# Mutating a nanobody against a beta-lactamase hydrolase-like protein

Our target was a beta-lactamase hydrolase-like protein from Gammaproteobacteria, specifically one annotated as containing a phosphatase-like domain.

Target sequence: MAANVYVAGQIGEGDVDRIRQLGVQVLVCNRPDGEADQIPSTRMAELARAAGMEFVYLPMSNPDDTAAQAPVFKDILDKGGKVLAYCRTGRRSSALWQVATR

Starting nanobody, numbered sequentially along the chain: EVQLVESGGGLVQAGGSLRLFCAASGFTISKDYTAWLRQAPGKRREWVALIRPSGSTKYADSVKDRFTISRDNAKNTVSLQMNSLKPEDTAIYFCARRGITHLPLWGQGTQVTVSS

In silico complex, binder last:
């Protein structure tokens, strides 16, 4: 259900409280640690959890990775809560949603 | 070193059965999701079966009721029993672990060929 899933580009540390205010229950990071200009997944995990969200690290760098992560992402979606998935521009996260929901 | 190694592929007649194995080294296979994926010639890699840390399973519709994923924690392996094989099941089969702290870990793949 599209209303329960948000896809975004890189979010900042200051965005985390706002994301929780949107009712997001699970924050999914699709960026592998070590990409340029990203916030480490462990740091985002701390902030998300302090704000009351579950954090899931589900990194992808190519379509094969996306295929491997898709059934796991579908499990997250099937829990029924609001999910935000992010990468650098949102493109990888959008592809993940398309593979997971088809 | 952390790795997954697939085995058990081969040539089999349509209607036949085959069992694939995925051996994990350097990590405990039961601590995260493990998936089987396959890639047919000219196609994208697609997932076919998943086993969760809990031991519960999920299957793609195309293989449901024919394939069974299972895990042997003592041997640190995951296997895929493939029954009632069809020519369209012909593919390279890969096992993969979900990336918790890094990218998904892939095995090298094992070829399954189903002749009519």
């Amino acid at each position: 259900m599209a209303a329960n899933v948000y896809v975004a580009g890189q979010i900042g540390e200051g965005d985390v409280d706002r994301i929780r205010q949107l009712g997001v229950q699970v924050l999914v990071c699709n960026r592998p640690d070590g990409e340029a200009d990203q916030i480490p997944s462990t740091r985002m995990a701390e902030l998300a959890r302090a704000a009351g969200m579950e954090f899931v690290y589900l990194p992808m760098s190519n379509p094969d990775d996306t295929a491997a992560q898709a059934p796991v992402f579908k499990d997250i979606l099937d829990k029924g809560g609001k999910v935000l998935a992010y990468c650098r521009t949102g493109r990888r996260s959008s592809a993940l949603w398309q593979v997971a929901t088809r | 070193e952390v790795q997954l190694v697939e085995s058990g592929g081969g040539l089999v007649q349509a209607g036949g059965s085959l069992r694939l194995f995925c051996a994990a080294s350097g990590f405990t296979i039961s601590k995260d999701y493990t998936a089987w994926l396959r890639q047919a010639p000219g196609k994208r890699r697609e997932w076919v079966a998943l086993i969760r840390p809990s031991g519960s399973t999920k299957y793609a519709d195309s293989v449901k009721d024919r394939f069974t994923i299972s895990r042997d924690n003592a041997k640190n392996t995951v296997s895929l029993q493939m029954n009632s094989l069809k020519p369209e099941d012909t593919a390279i089969y890969f096992c993969a672990r979900r990336g918790i702290t890094h990218l998904p870990l892939w095995g090298q793949g094992t070829q399954v060929t189903v002749s009519s």

Every complex here was modelled, so structures and binding outcomes alike are predictions rather than measurements.

## Trial 1: R52K and R98V

We began with two binder arginines. Arg52 in CDR2 formed a salt bridge with target Asp75, while Arg98 in CDR3 lay against target Leu58 and Val72. Where R52K and R98V were made, predicted affinity climbed, and this became the working design.

Lys52 kept the bridge, and Val98 settled against target Ala68. Binder Leu50 reached target Val72, and binder Lys58 traded a hydrogen bond to the target's Pro71 backbone for a bridge to Asp78. Removing a charge from nonpolar surroundings may have helped, though neither mutation was tried alone.

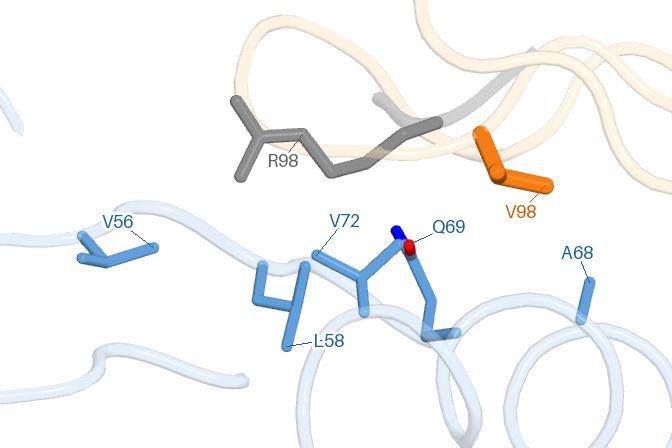
R98V near target Leu58, Ala68 and Val72, with the old side chain gray, the new one orange and target residues blue. Only one of the repeated predictions is pictured each time, with dashes for its possible hydrogen bonds; the text follows the consensus of the predictions, so the two can differ.

## Trial 2: Y33M and H102I

Binder Tyr33 in CDR1 rested on target Val72, and His102 in CDR3 only grazed target Tyr57, Pro59 and Gln69. Once Y33M and H102I were introduced, the modelled interaction weakened sharply, so the working design stood.

The nanobody took a different pose, with Met33 against target Asp64 and the backbone of Ile102 hydrogen-bonded to target Arg102. Either mutation could have unsettled the original arrangement.

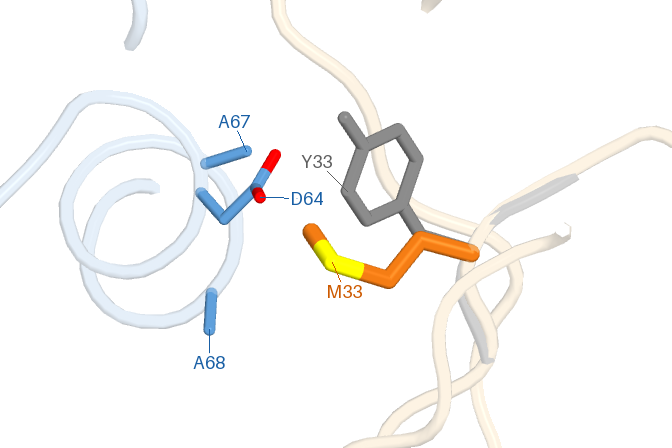
Y33M near target Asp64, Ala67 and Ala68, with the old binder laid onto the new pose.

## Trial 3: Y33R and L103P

Here Tyr33, the partner of target Val72, changed along with CDR3's Leu103, which spanned target Pro32, Pro59 and Met60. Once Y33R and L103P were in the sequence, expected affinity was essentially unchanged, and neither was kept.

Arg33 still reached Val72, Pro103 held only Pro59, and binder Lys58 gained contact with target Pro71. Arginine's long stem and flat tip may have stood in for the tyrosine ring.

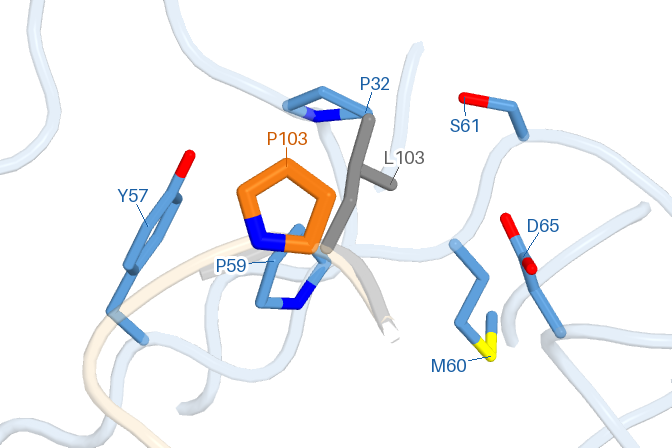
L103P beside target Pro32, Pro59 and Met60.

## Trial 4: T101V and L103F

Binder Thr101 in CDR3 merely brushed target Tyr57, while Leu103 covered target Pro32, Pro59 and Met60. Where T101V and L103F were made, predicted affinity slipped, and both were dropped.

Val101 remained marginal, Phe103 retained only Pro32, and framework Trp106 lost its hydrogen bond to target Asp65. The bulky ring may have fitted this patch poorly, but we cannot clear the valine of blame.

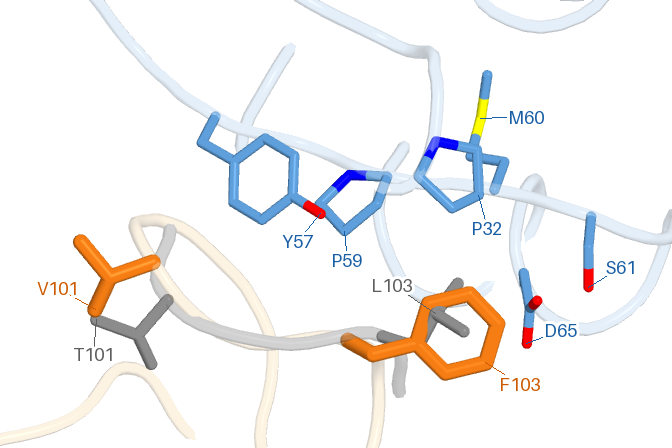
L103F and T101V near target Pro32, Tyr57, Pro59 and Met60.

## Trial 5: I100W and H102Y

Staying in CDR3, Ile100 leaned on target Val56, and His102 skimmed target Tyr57, Pro59 and Gln69. Once I100W and H102Y were introduced, the computed interaction weakened greatly, and the working design was retained.

No reliable binding arrangement emerged, so we had no new contacts to read. Enlarging both side chains might have crowded the loop, but that is a guess.

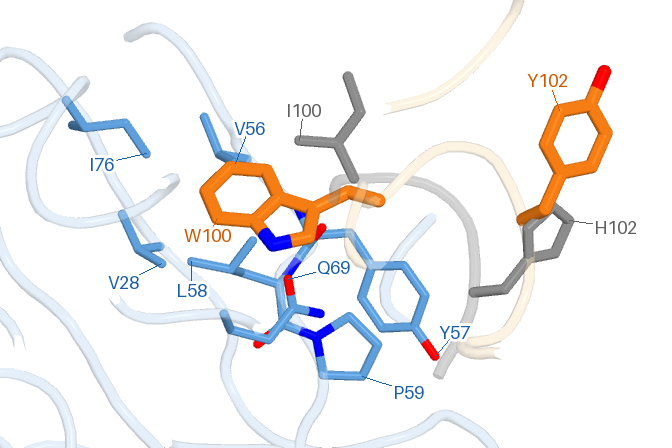
I100W and H102Y near target Val56, Tyr57, Pro59 and Gln69, with the variant laid onto the earlier design's pose.

## Trial 6: T101G and L103P

Again we had binder Thr101 at the edge of target Tyr57, and Leu103 across target Pro32, Pro59 and Met60. Once T101G and L103P were in the sequence, predicted affinity was about the same, and the pair was set aside.

Gly101 formed a backbone-to-backbone hydrogen bond with Tyr57, while Pro103 touched only Pro59. Binder Leu50, Lys58 and Pro104 let go of target Val72, Asp78 and Ala68, respectively. Gains and losses may have cancelled.

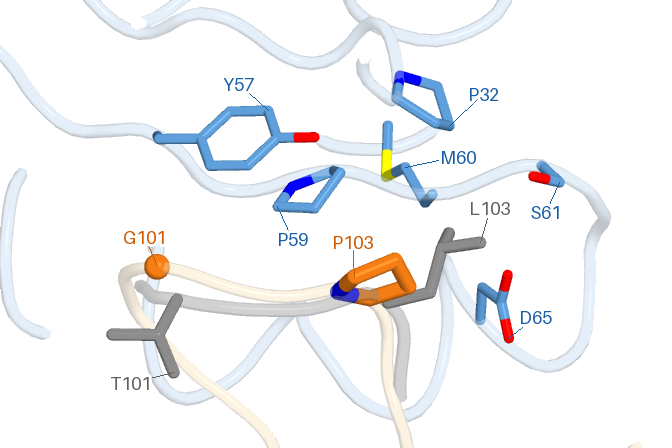
L103P and T101G near target Pro32, Tyr57, Pro59 and Met60.

## Trial 7: Y33F

Now consider removing just the hydroxyl from binder Tyr33, which sat on target Val72. Where Y33F was made, modelled affinity slipped, so tyrosine stayed.

Phe33 still met Val72, although binder Ile100 lost target Val56. The hydroxyl apparently mattered, yet it had no identified hydrogen bond to the target, and the contacts did not fully explain the decline.

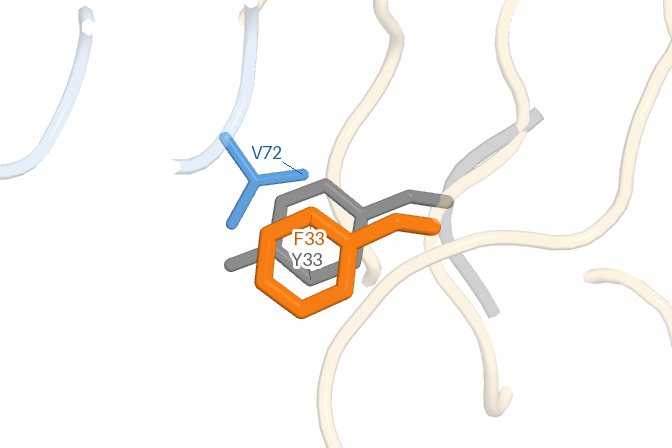
Y33F next to target Val72.

## Trial 8: Y33L

This time the binder ring against target Val72 gave way to a shorter, branched side chain. Once Y33L was introduced, the predicted interaction weakened substantially, and the mutation was discarded.

Leu33 hardly reached Val72. Binder Leu50 lost that valine too, Lys58 lost its bridge to target Asp78, and Gly99 lost its backbone hydrogen bond to target Gln69. Being hydrophobic was evidently not enough; reach and shape probably counted as well.

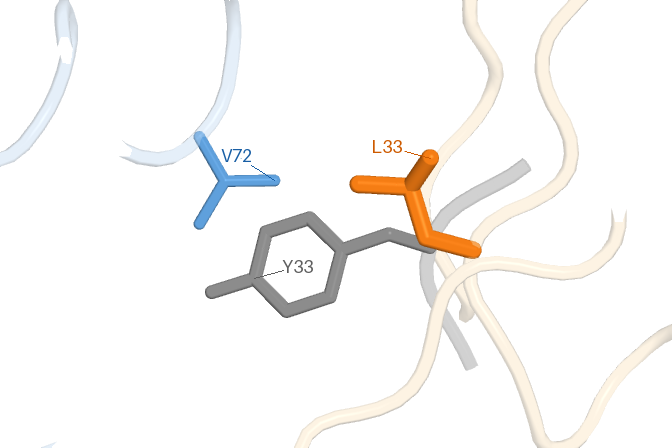
Y33L next to target Val72.

## Trial 9: T101D

Next, a negative charge replaced binder Thr101, which had only faint contact with target Tyr57. Once T101D was in the sequence, expected affinity was roughly unchanged, and the working design kept threonine.

Asp101 made the same backbone pairing with Tyr57 that glycine had, and binder Val98 and Ile100 both gained target Val72. Notice that extra contacts brought no clear predicted benefit. This position seemed to engage mainly through its backbone.

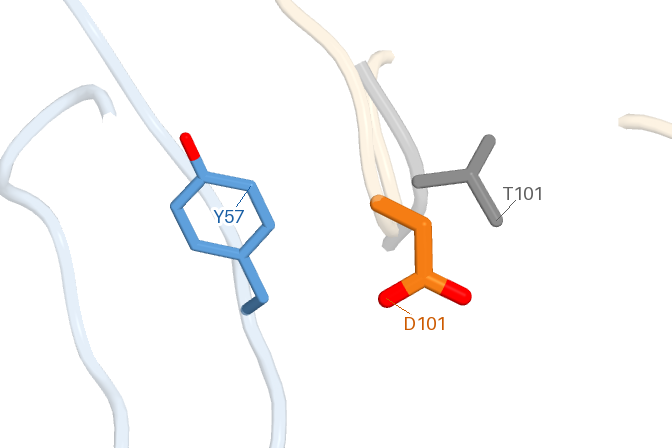
T101D beside target Tyr57.

## Trial 10: G99L

Binder Gly99 in CDR3 hydrogen-bonded to target Gln69 through its backbone. Where G99L was made, predicted affinity fell steeply, and glycine stayed.

The hydrogen bond disappeared, Leu99 only grazed target Tyr57 and Gln69, and binder Leu103 lost target Pro32. The loop probably needed glycine's small size or its unusual backbone freedom to sit close here.

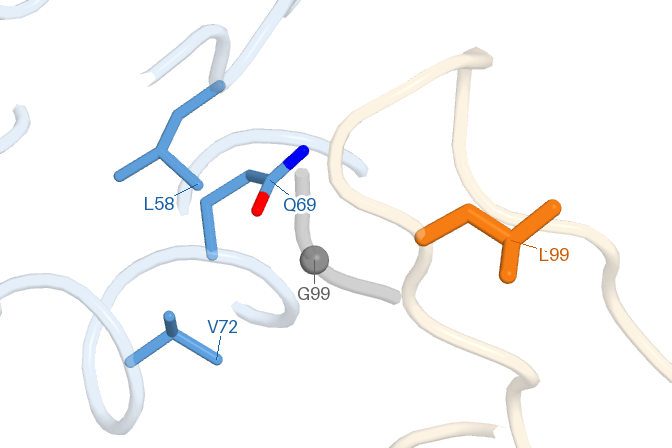
G99L among target Leu58, Gln69 and Val72.

## Trial 11: L103G and P104G

Binder Leu103 covered target Pro32, Pro59 and Met60, and its neighbor Pro104 nestled against target Asp65, Ala68 and Gln69. Once L103G and P104G were introduced, the modelled interaction weakened severely, and neither went forward.

Both glycines barely brushed Pro59, with Gly103 also skimming target Tyr57. Together the mutations stripped away nonpolar surface and probably loosened the loop.

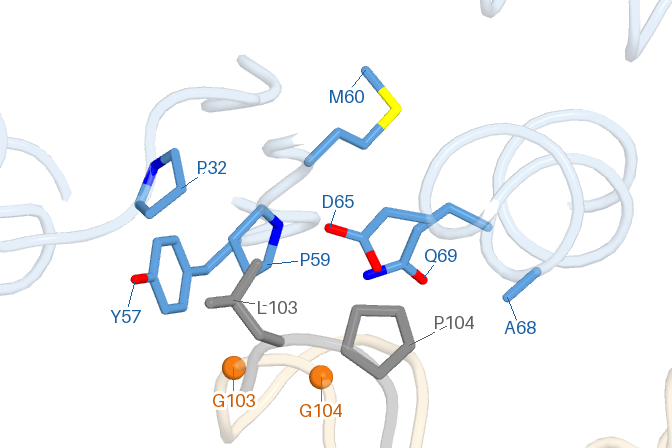
L103G and P104G near target Pro32, Pro59, Met60, Asp65, Ala68 and Gln69.

## Trial 12: K58R and T101G

Back in CDR2, Lys58 bridged target Asp75 and Asp78, while CDR3's Thr101 just touched target Tyr57. Once K58R and T101G were in the sequence, predicted affinity was higher, and this became the working design.

Arg58 kept both bridges and lay along target Pro71 and Lys74, despite the lysine's like charge. Gly101 paired with Tyr57 backbone to backbone, and the binder's His102 backbone bonded to target Gln69. Arginine's broad charged group plausibly suited the neighboring aspartates, but the credit belongs to the pair of mutations.

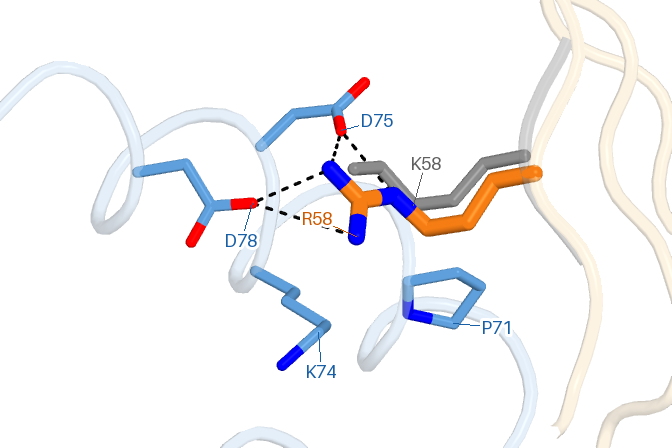
K58R beside target Pro71, Lys74, Asp75 and Asp78.

## Trial 13: L50M and P104R

Binder Leu50 in CDR2 rested on target Pro71 and Val72, and Pro104 on target Asp65, Ala68 and Gln69. Where L50M and P104R were made, computed affinity dropped markedly, so both were rejected.

Met50 kept leucine's partners, but Arg104 only skimmed target Ser61, Asn62 and Asp65. Framework Arg44 gained target Pro63, while binder His102, Leu103 and Trp106 lost their links to target Gln69, Met60 and Asp65, respectively. The losses clustered around position 104, making it the likelier cause.

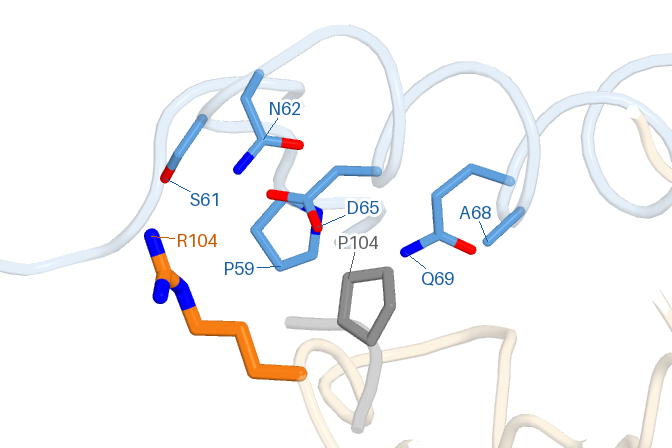
P104R near target Ser61, Asn62, Asp65, Ala68 and Gln69.

## Trial 14: G99D

We returned to binder Gly99 and its backbone hydrogen bond to target Gln69. Once G99D was introduced, the predicted interaction weakened dramatically, and the working design stood.

Asp99 found no stable partner on the target, although binder Ile100 gained target Val72. A charged side chain had now fared as poorly as a greasy one, suggesting that the trouble was having a side chain at all.

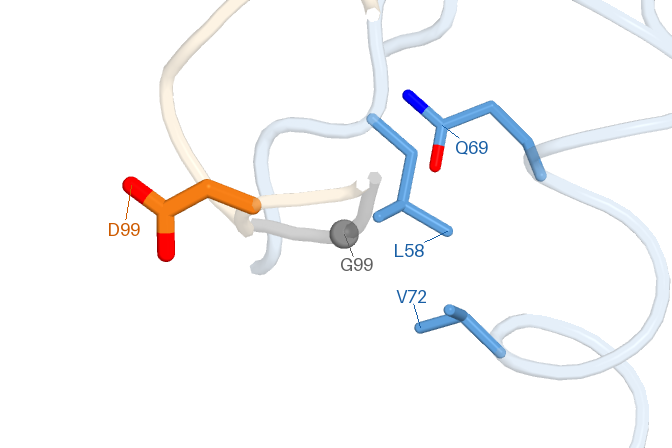
G99D among target Leu58, Gln69 and Val72.

## Trial 15: I100P

One step along CDR3, Ile100 lay against target Val56. Once I100P was in the sequence, expected affinity was higher, and the variant became the working design.

Pro100 kept the Val56 contact, and the binder's His102 backbone actually lost its bond to target Gln69. The contacts therefore did not explain the gain. Proline restricts the backbone, so it may have held the loop nearer its bound shape.

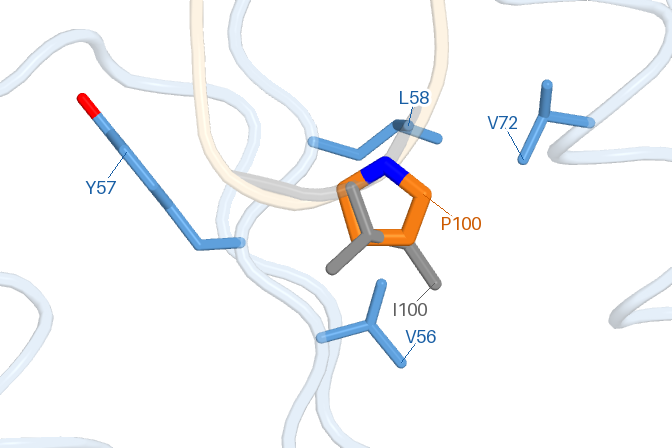
I100P near target Val56, Tyr57, Leu58 and Val72.

## Trial 16: G99N and P104Q

Amide side chains replaced binder Gly99, bonded to target Gln69, and Pro104, seated against target Asp65, Ala68 and Gln69. Where G99N and P104Q were made, predicted affinity plunged, and both were dropped.

Asn99 made no lasting contact. Gln104 still touched Asp65 and Gln69 and hydrogen-bonded to the target's Pro59 backbone, but binder Leu50, Leu103 and Trp106 lost their links to target Val72, Met60 and Asp65, respectively. Given the earlier trials, losing Gly99 could have been enough.

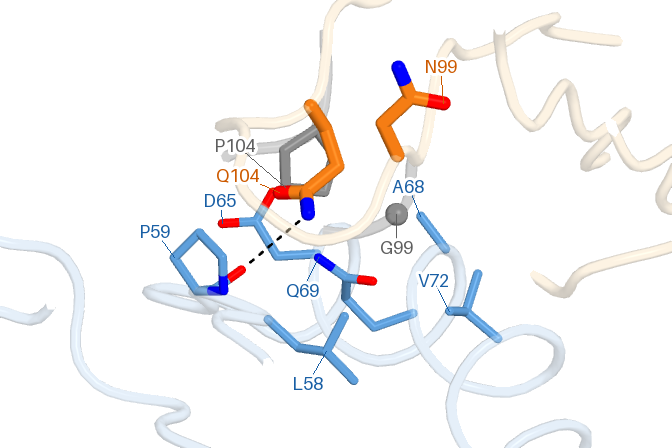
P104Q and G99N near target Pro59, Asp65, Ala68 and Gln69.

## Trial 17: V98A

Binder Val98 sat against target Ala68. Once V98A was introduced, the modelled interaction persisted essentially unaltered, and we kept valine.

Ala98 still met Ala68, and binder Pro100 picked up target Leu58. A small nonpolar side chain seemed sufficient here.

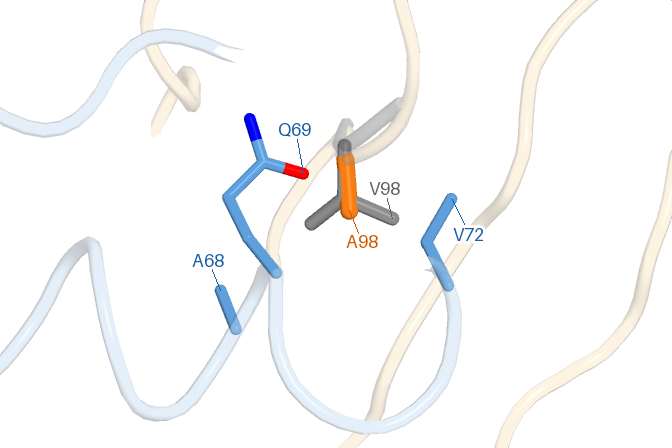
V98A near target Ala68, Gln69 and Val72.

## Trial 18: Y33K

Binder Tyr33, still resting on target Val72, was exchanged for lysine. Once Y33K was in the sequence, predicted affinity was far lower, and tyrosine remained.

The pose shifted, Lys33 had no consistent contact, and binder Leu50 lost Val72. Since arginine had been tolerated alongside L103P, charge alone seems an unlikely cause. Lysine may have lacked the flat surface that arginine and tyrosine share.

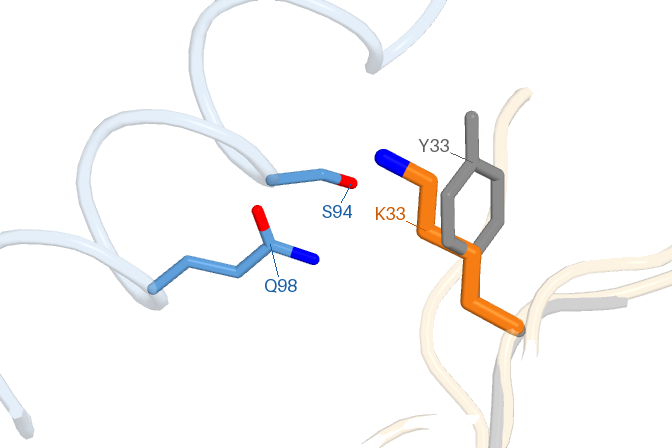
Y33K with target Ser94 and Gln98, the old binder laid onto the new pose.

## The resulting design

The best design came from trial 15 and carried R52K, K58R, R98V, I100P and T101G. Its predicted binding was far better than the starting nanobody's, and its interface was modelled with confidence.

Final sequence: EVQLVESGGGLVQAGGSLRLFCAASGFTISKDYTAWLRQAPGKRREWVALIKPSGSTRYADSVKDRFTISRDNAKNTVSLQMNSLKPEDTAIYFCARVGPGHLPLWGQGTQVTVSS

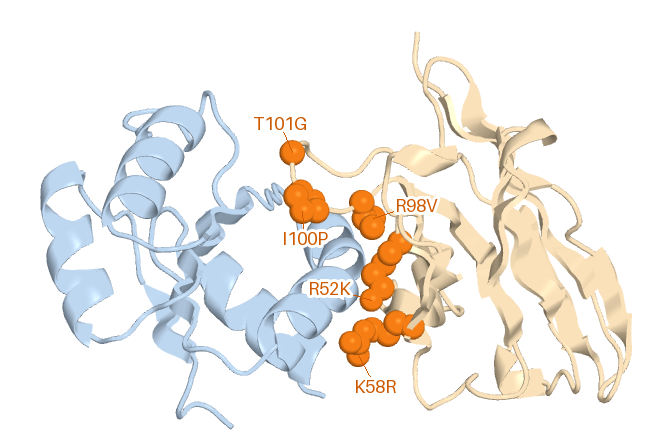
The whole final complex, with the target pale blue, the binder pale orange and side chains that differ from the start as orange spheres.

## What the predictions favor

So what did this target want? Along its helical face, the predictions favored positive binder residues, Lys52 opposite Asp75 and Arg58 opposite Asp75 and Asp78, with Leu50 covering Pro71 and Val72. Tyr33 also belonged against Val72: phenylalanine cost predicted affinity, and leucine or lysine cost much more. Only arginine, tried alongside another mutation, kept pace.

In CDR3, the models favored a small nonpolar residue at 98, glycine at 99 to bond with target Gln69, and proline at 100 against target Val56. Glycine or aspartate at 101 allowed backbone pairing with target Tyr57. Leu103 covered the target's Pro32, Pro59 and Met60 patch, with proline tolerated, while Pro104 fitted against target Asp65, Ala68 and Gln69.

The binder's framework carried contacts too, though it was never mutated: Leu37 on target Ala67 and Ala68, Arg45 bridging Asp64, Trp47 on Pro71, and Trp106 hydrogen-bonding to Asp65.

Above all, the predictions argued against adding a side chain at binder position 99. They also discouraged replacing His102 or Pro104 and placing large aromatics at 100 or 103, although that evidence came only from paired mutations.